# Side-chain changes in a minibinder against a DUF1579 domain-containing protein

A loop methionine, its hydrophobic side chain flanked in sequence by an arginine and an aspartate, marks the binding site on the target, a DUF1579 domain-containing protein from Actinomycetes. A 71-residue minibinder lays two helices across this loop and the neighboring surface. Every structure and binding outcome described here comes from computational prediction, not measurement.

Target sequence: MNSFDFLVGTWDVANRYLTRRLAGSDEWEEFPGRAVSRPFFDGAGNFDEIVFPTKGWRGATLRAYDPAARLWSLHWVSSRTGRMDPPVVGRFQDGVGEFTGTDVWEGRPVRVRFIWSGITADSAHWQQAFALEGGEWETNWHMHLTRAT

Starting binder sequence: HLTPAERELNEMLEDLLALLRRLLAIVEREIREYEAAGKADSPLGQRARDQAAGARNLIRMIEDWLRRRAQ

Folding the sequences together gives this model.
């Protein structure tokens, strides 16, 4: 399976969010989220919006498949910045999606990794990690998705 | 005739195009500012170019999709 068709619908999201990134911290914050995802391009595209009511944040992800490369690009937009982040690119293999890219965190270049895993009809897990150049991955955000009724 | 669902999808895609074009214009201005400051090759300069490339690719894909459905 190399698609986001599993994600179509409405989800309750349990967030775990590392409050200080790339600082050796283990201080995590938890908060709820709600996401609605819909397909386009006959499933070669996917769009969602997520709200985080206790934080007052909103985000959106646009996902697009490149059939020549057989890769997905994932594009995050946050209400906090009003900007689209650089994309992460990757694919699903053996039920696990891994997507990587680059960004800047507090003036420092970082590698970014998304992993989608634990995918069933009614549940999924997403995580984000950063790594400094030559450094190890530090996971800094988990989303545990449960399909809403 | 478009179904209500098809009309809603087309409206969403047009709204996404408008948003992407506005974001692209903002990022293109930032790229020019980094160039003027001699920071085109800095991490933030590269980040801005990556953002712009991503937005341009998405705009092209959505425009192509909408053009095909108009036929």
């Amino acid at each position: 399976m190399n698609s986001f068709d599993f994600l179509v619908g409405t989800w309750d999201v349990a967030n775990r969010y590392l409050t200080r990134r790339l600082a050796g911290s283990d201080e995590w914050e938890e908060f709820p989220g709600r996401a609605v995802s819909r397909p386009f391009f006959d499933g070669a595209g996917n769009f969602d919006e997520i709200v985080f009511p206790t934080k007052g944040w909103r985000g959106a992800t646009l996902r697009a498949y490149d059939p020549a490369a057989r890769l997905w690009s994932l594009h995050w937009v946050s209400s906090r910045t009003g900007r689209m982040d650089p994309p992460v690119v990757g694919r699903f293999q053996d039920g696990v999606g891994e997507f990587t890219g680059t960004d800047v965190w507090e003036g420092r270049p970082v590698r970014v990794r998304f992993i989608w895993s634990g995918i069933t009809a009614d549940s999924a897990h997403w995580q984000q990690a950063f790594a400094l150049e030559g450094g190890e991955w530090e996971t800094n955000w988990h989303m545990h998705l449960t399909r809403a009724t | 005739h478009l179904t209500p669902a098809e009309r809603e999808l087309n409206e969403m895609l047009e709204d996404l195009l408008a948003l992407l074009r506005r974001l692209l214009a903002i990022v293109e201005r930032e790229i020019r500012e980094y160039e003027a400051a001699g920071k085109a090759d800095s991490p933030l300069g590269q980040r801005a170019r990556d953002q712009a490339a991503g937005a341009r690719n998405l705009i092209r894909m959505i425009e192509d999709w909408l053009r095909r459905r108009a036929q």

Each variant is built from the current lead, the best design up to that point, beginning with the starting binder.

## R47M and W65Y

Probably, R47M with W65Y leaves the binder holding the target less tightly. On binder helix 2, R47 forms salt bridges with target D85 and D103, while W65 rests against target F41. The variant has no reliable pose, but methionine cannot pair with the aspartates, which may contribute to the loss.

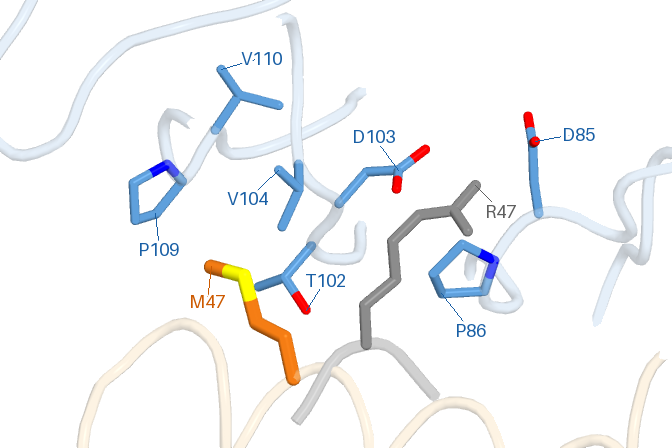
R47M near target D85, P86, D103 and V104, with the old side chain gray, the new one orange and target residues blue. Throughout, dashed lines are the polar contacts of just the one model drawn; the text counts only contacts that most of the models share.

## L44V and R47W

Under L44V and R47W, predicted affinity falls sharply. Binder L44 and R47 both lie against target V104, and the variant cannot be placed with confidence. Valine shortens the reach of position 44 and tryptophan puts uncharged bulk beside acidic residues, so either could be responsible.

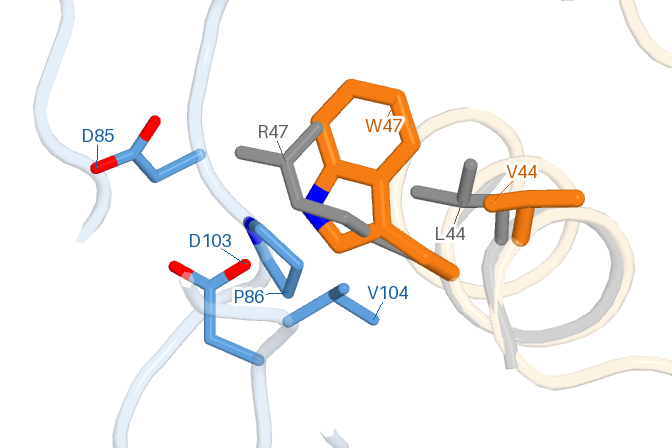
R47W and L44V, laid onto the earlier design's pose, beside target D85, P86, D103 and V104.

## L58Q and I62M

The variant carrying L58Q and I62M is predicted to be a weaker binder than the current lead. On helix 2, L58 nestles among target L62, H75 and M84, and binder I62 meets target F41. The new contacts are uncertain, although burying a polar amide in this largely hydrophobic patch is plausibly costly.

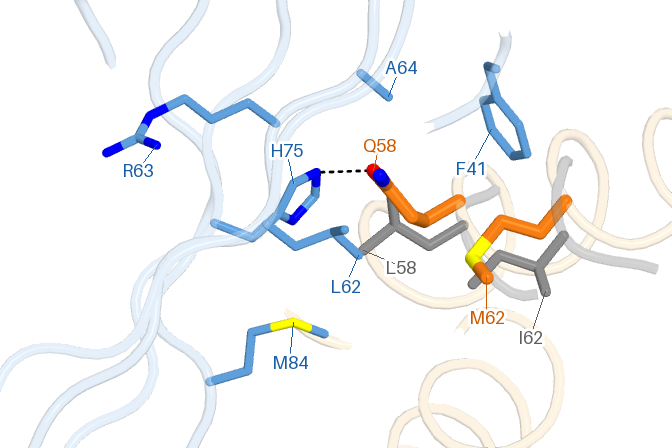
L58Q and I62M with target F41, L62, H75 and M84.

## R47Y and W65K

With R47Y and W65K, computed affinity is diminished relative to the current lead. No dependable complex emerges. Tyrosine cannot reproduce the salt bridges to target D85 and D103, and lysine lacks the broad ring that binder W65 presents to target F41, so both changes may carry a cost.

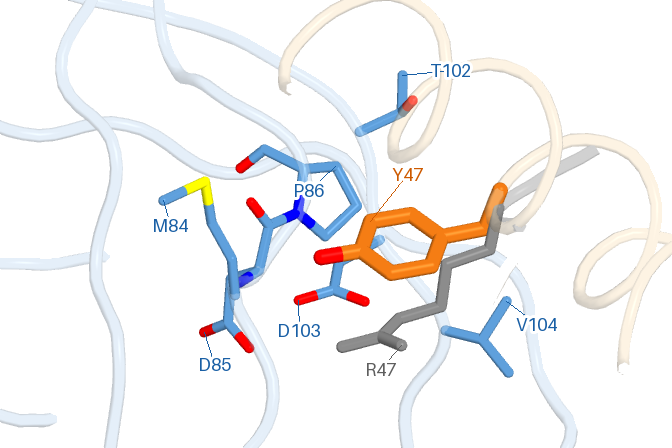
R47Y, superimposed on the earlier design's pose, with target D85, P86, D103 and V104.

## P43V and G54S

In models of the complex, the P43V and G54S variant binds less favorably than the current lead. On helix 2, P43 contacts target P109, while G54 only grazes target H75. Serine may crowd a spot where the helix runs close to the target, but without a trustworthy pose the cause remains open.

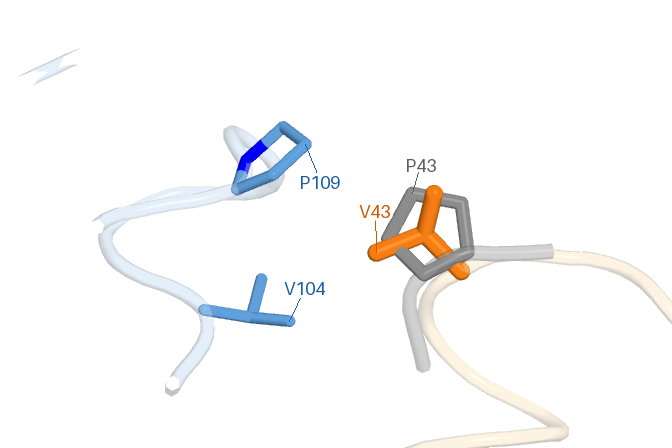
P43V beside target V104 and P109.

## L16Y and E30L

The predicted outcome of L16Y with E30L is a loss of binding. On helix 1, L16 lies against target F47 and E30 pairs with target R83. The variant's placement is unresolved, but leucine cannot form that salt bridge and tyrosine may fit poorly where leucine sat. The starting binder remains the current lead.

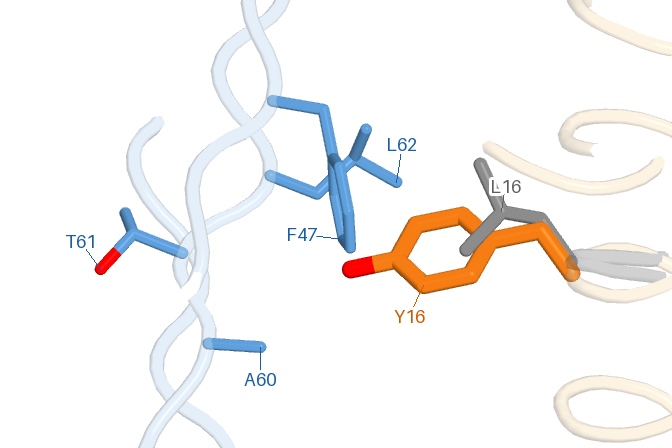
L16Y, laid onto the earlier design's pose, with target F47, A60, T61 and L62.

## E30D and A55I

E30D with A55I is expected to leave the binder holding the target more tightly. Binder D30 keeps the salt bridge to target R83 with a shorter side chain. On helix 2, I55 reaches target M84, whereas alanine had no lasting contact, and binder W65 gains contact with target A44. Fuller burial of the methionine is a plausible benefit, though this comparison does not separate the changes. Both are carried forward.

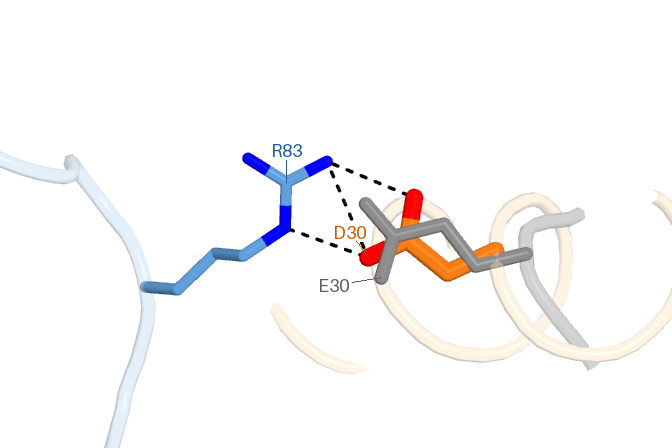
E30D beside target R83.

## L16H and L20F

Under L16H and L20F, modelled affinity drops steeply. In the current lead both helix 1 leucines contact target L62, and binder L20 also meets target M84. The variant finds no convincing pose, perhaps because histidine is too polar for this patch or phenylalanine too large.

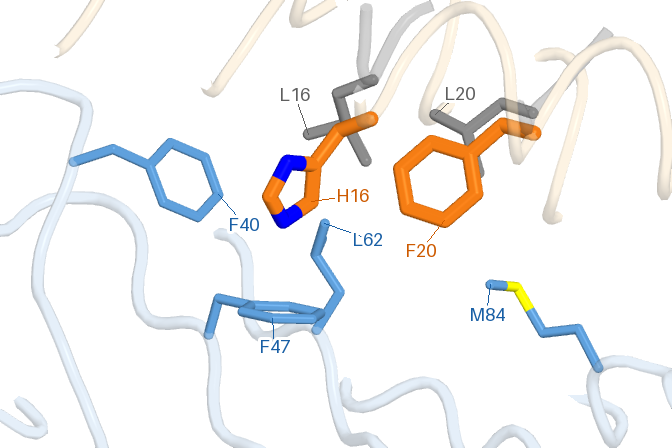
L16H and L20F with target F40, F47, L62 and M84.

## M12E and G54M

Built from the current lead, the M12E and G54M variant is predicted to be much the weaker binder. Binder M12 has no persistent target contact in this lead, and G54 merely brushes target H75 and P87. No reliable pose is obtained. Together with the earlier serine variant, this suggests little room at position 54, although neither change is tested alone.

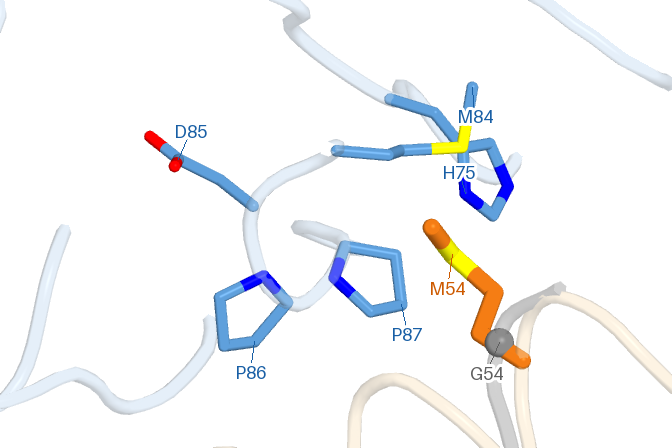
G54M, superimposed on the earlier design's pose, with target H75, M84, P86 and P87.

## R47N and D50R

With R47N and D50R, computed affinity is greatly improved over the current lead. Binder N47 gives up the salt bridges to target D85 and D103, but hydrogen bonds to D103 and still contacts V104. One helical turn away, binder R50 keeps the contact with target P86 and lies against target T102, to which D50 had hydrogen bonded. Binder Q51 loses its hydrogen bond to the target M84 backbone, and binder M61 its contact with target D66.

The pair removes a negative charge near an acidic surface while retaining a positive one, which may outweigh these losses. Both changes are carried forward.

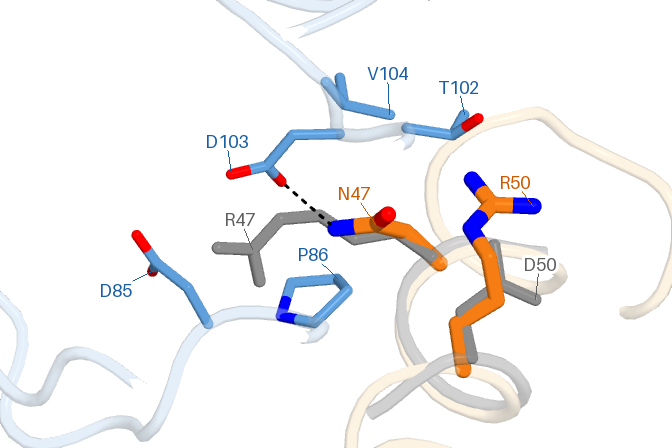
R47N and D50R with target D85, P86, T102, D103 and V104.

## D30E

In the modelled complex, the D30E variant binds far less favorably than the current lead. Either acid forms a salt bridge with target R83, and binder Q51 even regains its hydrogen bond to the target M84 backbone, so the contacts do not explain the result. This isolated change nevertheless shows a predicted preference for aspartate, and D30 stays.

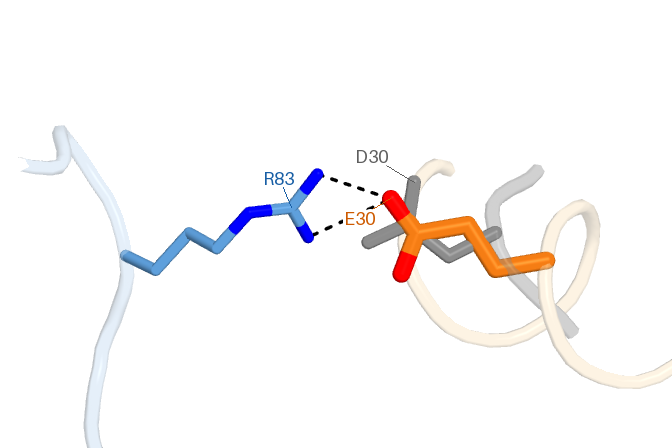
D30E beside target R83.

## L9E

The predicted outcome of L9E for engagement of the target is an improvement. On helix 1, L9 rests on target F40. Glutamate preserves that contact and adds a hydrogen bond to the backbone of target F41. Its methylene groups presumably supply the packing while its carboxylate accepts the bond. E9 joins the current lead.

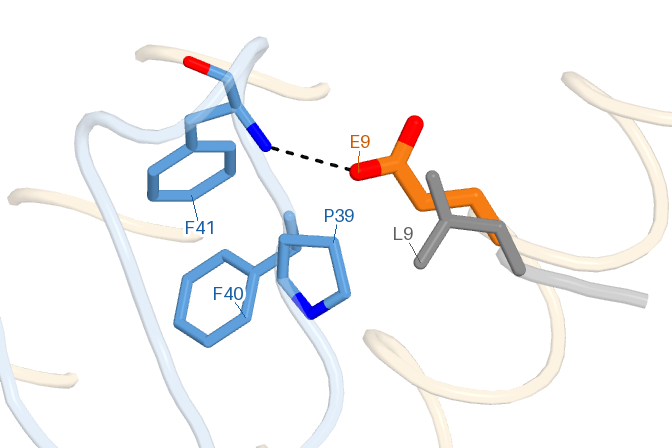
L9E with target P39, F40 and F41.

## N47V and M61V

N47V with M61V is expected to loosen the binder's hold. Binder V47 contacts target P86, D103 and V104 but cannot make asparagine's hydrogen bond to D103. Further along helix 2, V61 no longer reaches target A64 as methionine did. Either missing interaction could account for the decline.

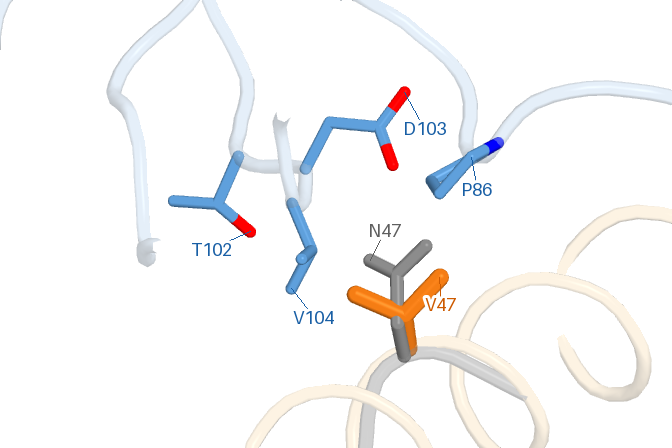
N47V with target P86, T102, D103 and V104.

## E9A

Under E9A, predicted affinity scarcely moves. Alanine loses both the contact with target F40 and the hydrogen bond to target F41. Meanwhile binder W65 meets target D42, and binder R69 forms a salt bridge with that aspartate, which may compensate. The current lead keeps E9.

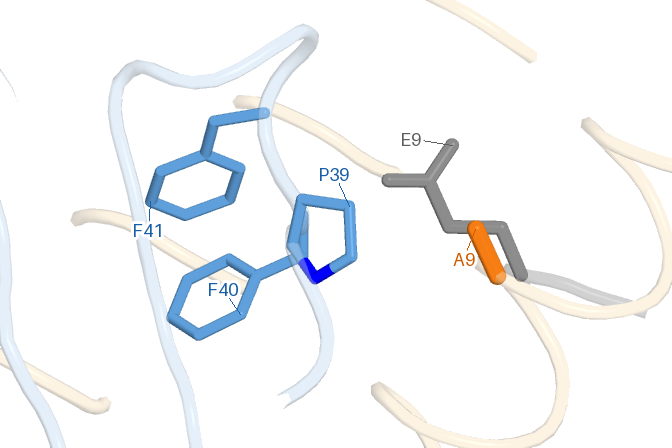
E9A with target P39, F40 and F41.

## I26D and N47R

The I26D and N47R variant is computed to be neither clearly stronger nor weaker than the current lead. On helix 1, D26 retains isoleucine's contact with target R83 and adds a salt bridge. Binder R47 restores the bridges to target D85 and D103, while binder R50 and Q51 hydrogen bond to target T102 and the M84 backbone, respectively. The cost of stripping water from these groups may offset their new interactions. Neither change is kept.

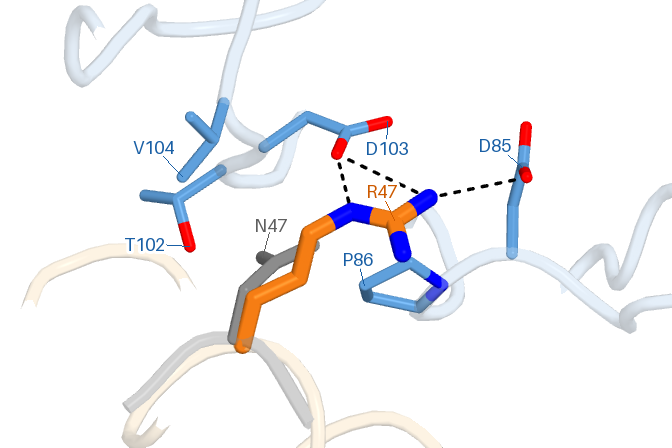
N47R with target D85, P86, D103 and V104.

## R29K and Q51Y

With R29K and Q51Y, predicted affinity is greatly diminished. Binder R29, on helix 1, makes no consistent target contact, whereas Q51 lies against target P86. A bulky ring crowding that loop is the likelier cause, but the changes are paired and the variant's pose is uncertain.

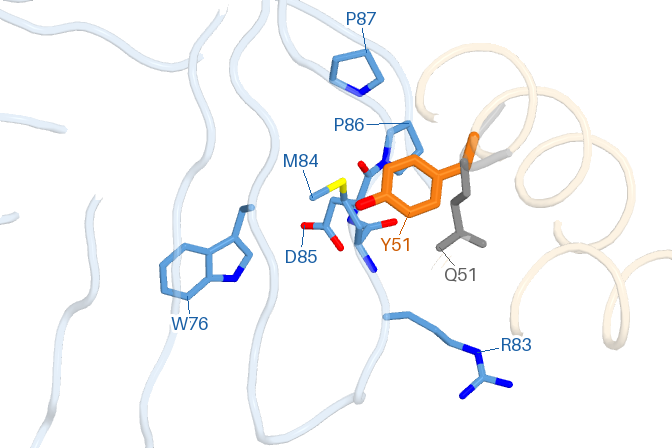
Q51Y, laid onto the earlier design's pose, with target R83, M84, D85 and P86.

## M12T and L13F

In models of the complex, the M12T and L13F variant binds less favorably than the current lead. On helix 1, M12 now spans target R38 and F40, while the shorter threonine reaches only F40. Binder F13 contacts target F40 and F41 just as leucine does, and binder L20 loses touch with target L62. Reduced reach at position 12, or a helix nudged by the larger ring, could explain the loss.

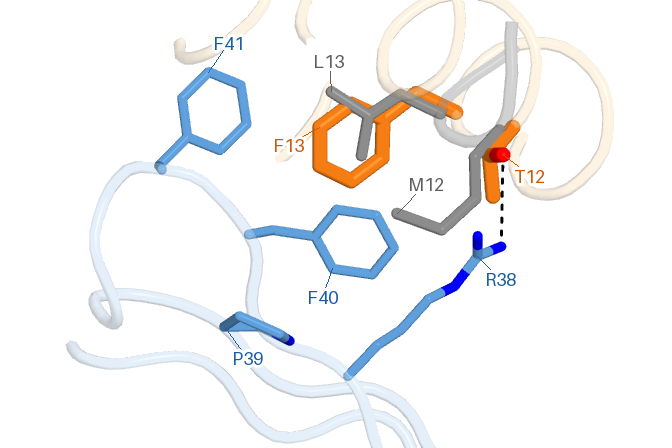
M12T and L13F with target R38, P39, F40 and F41.

## The design with L9E, E30D, R47N, D50R and A55I

The best design overall carries L9E, E30D, R47N, D50R and A55I. It is predicted to bind far more favorably than the starting binder, with a confidently modelled interface.

Final binder sequence: HLTPAEREENEMLEDLLALLRRLLAIVERDIREYEAAGKADSPLGQNARRQAAGIRNLIRMIEDWLRRRAQ

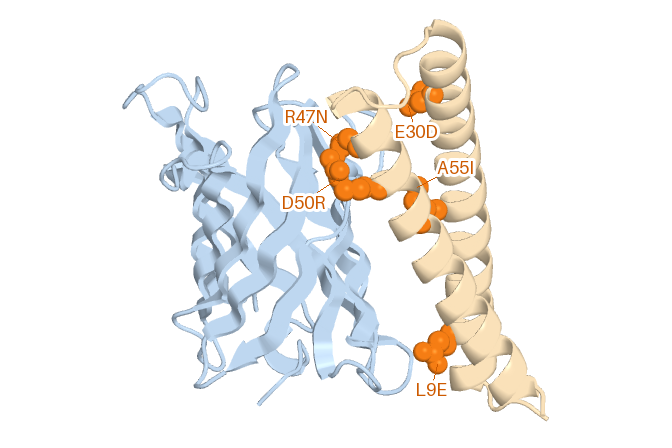
The whole final complex, with the target pale blue, the binder pale orange and side chains that differ from the start as orange spheres.

## What this target wants from a binder

The predictions favor an aliphatic center, with binder L20, L23, I55 and L58 gathered around target M84, binder L16 against target F47, and binder M61 reaching target A64. Beside it, binder M12, L13, I62 and W65 cover the aromatic patch of target F40 and F41. At binder position 9, glutamate is favored over leucine, though alanine does about as well.

Around this center, the models prefer particular polar side chains. Target R83 is better matched by aspartate than glutamate at binder position 30. The acidic region at target D85 and D103 suits asparagine at binder position 47 combined with arginine at 50, with binder P43 and L44 covering the adjacent target P109 and V104. Additional salt bridges do not necessarily raise predicted affinity.

The evidence on what to avoid comes from paired changes and is less certain. The predictions disfavor hydrophobic or aromatic residues at binder position 47, polar residues at 16 and 58, larger rings at 13, 20 and 51, shorter side chains at 12 and 61, and replacement of the glycine at 54.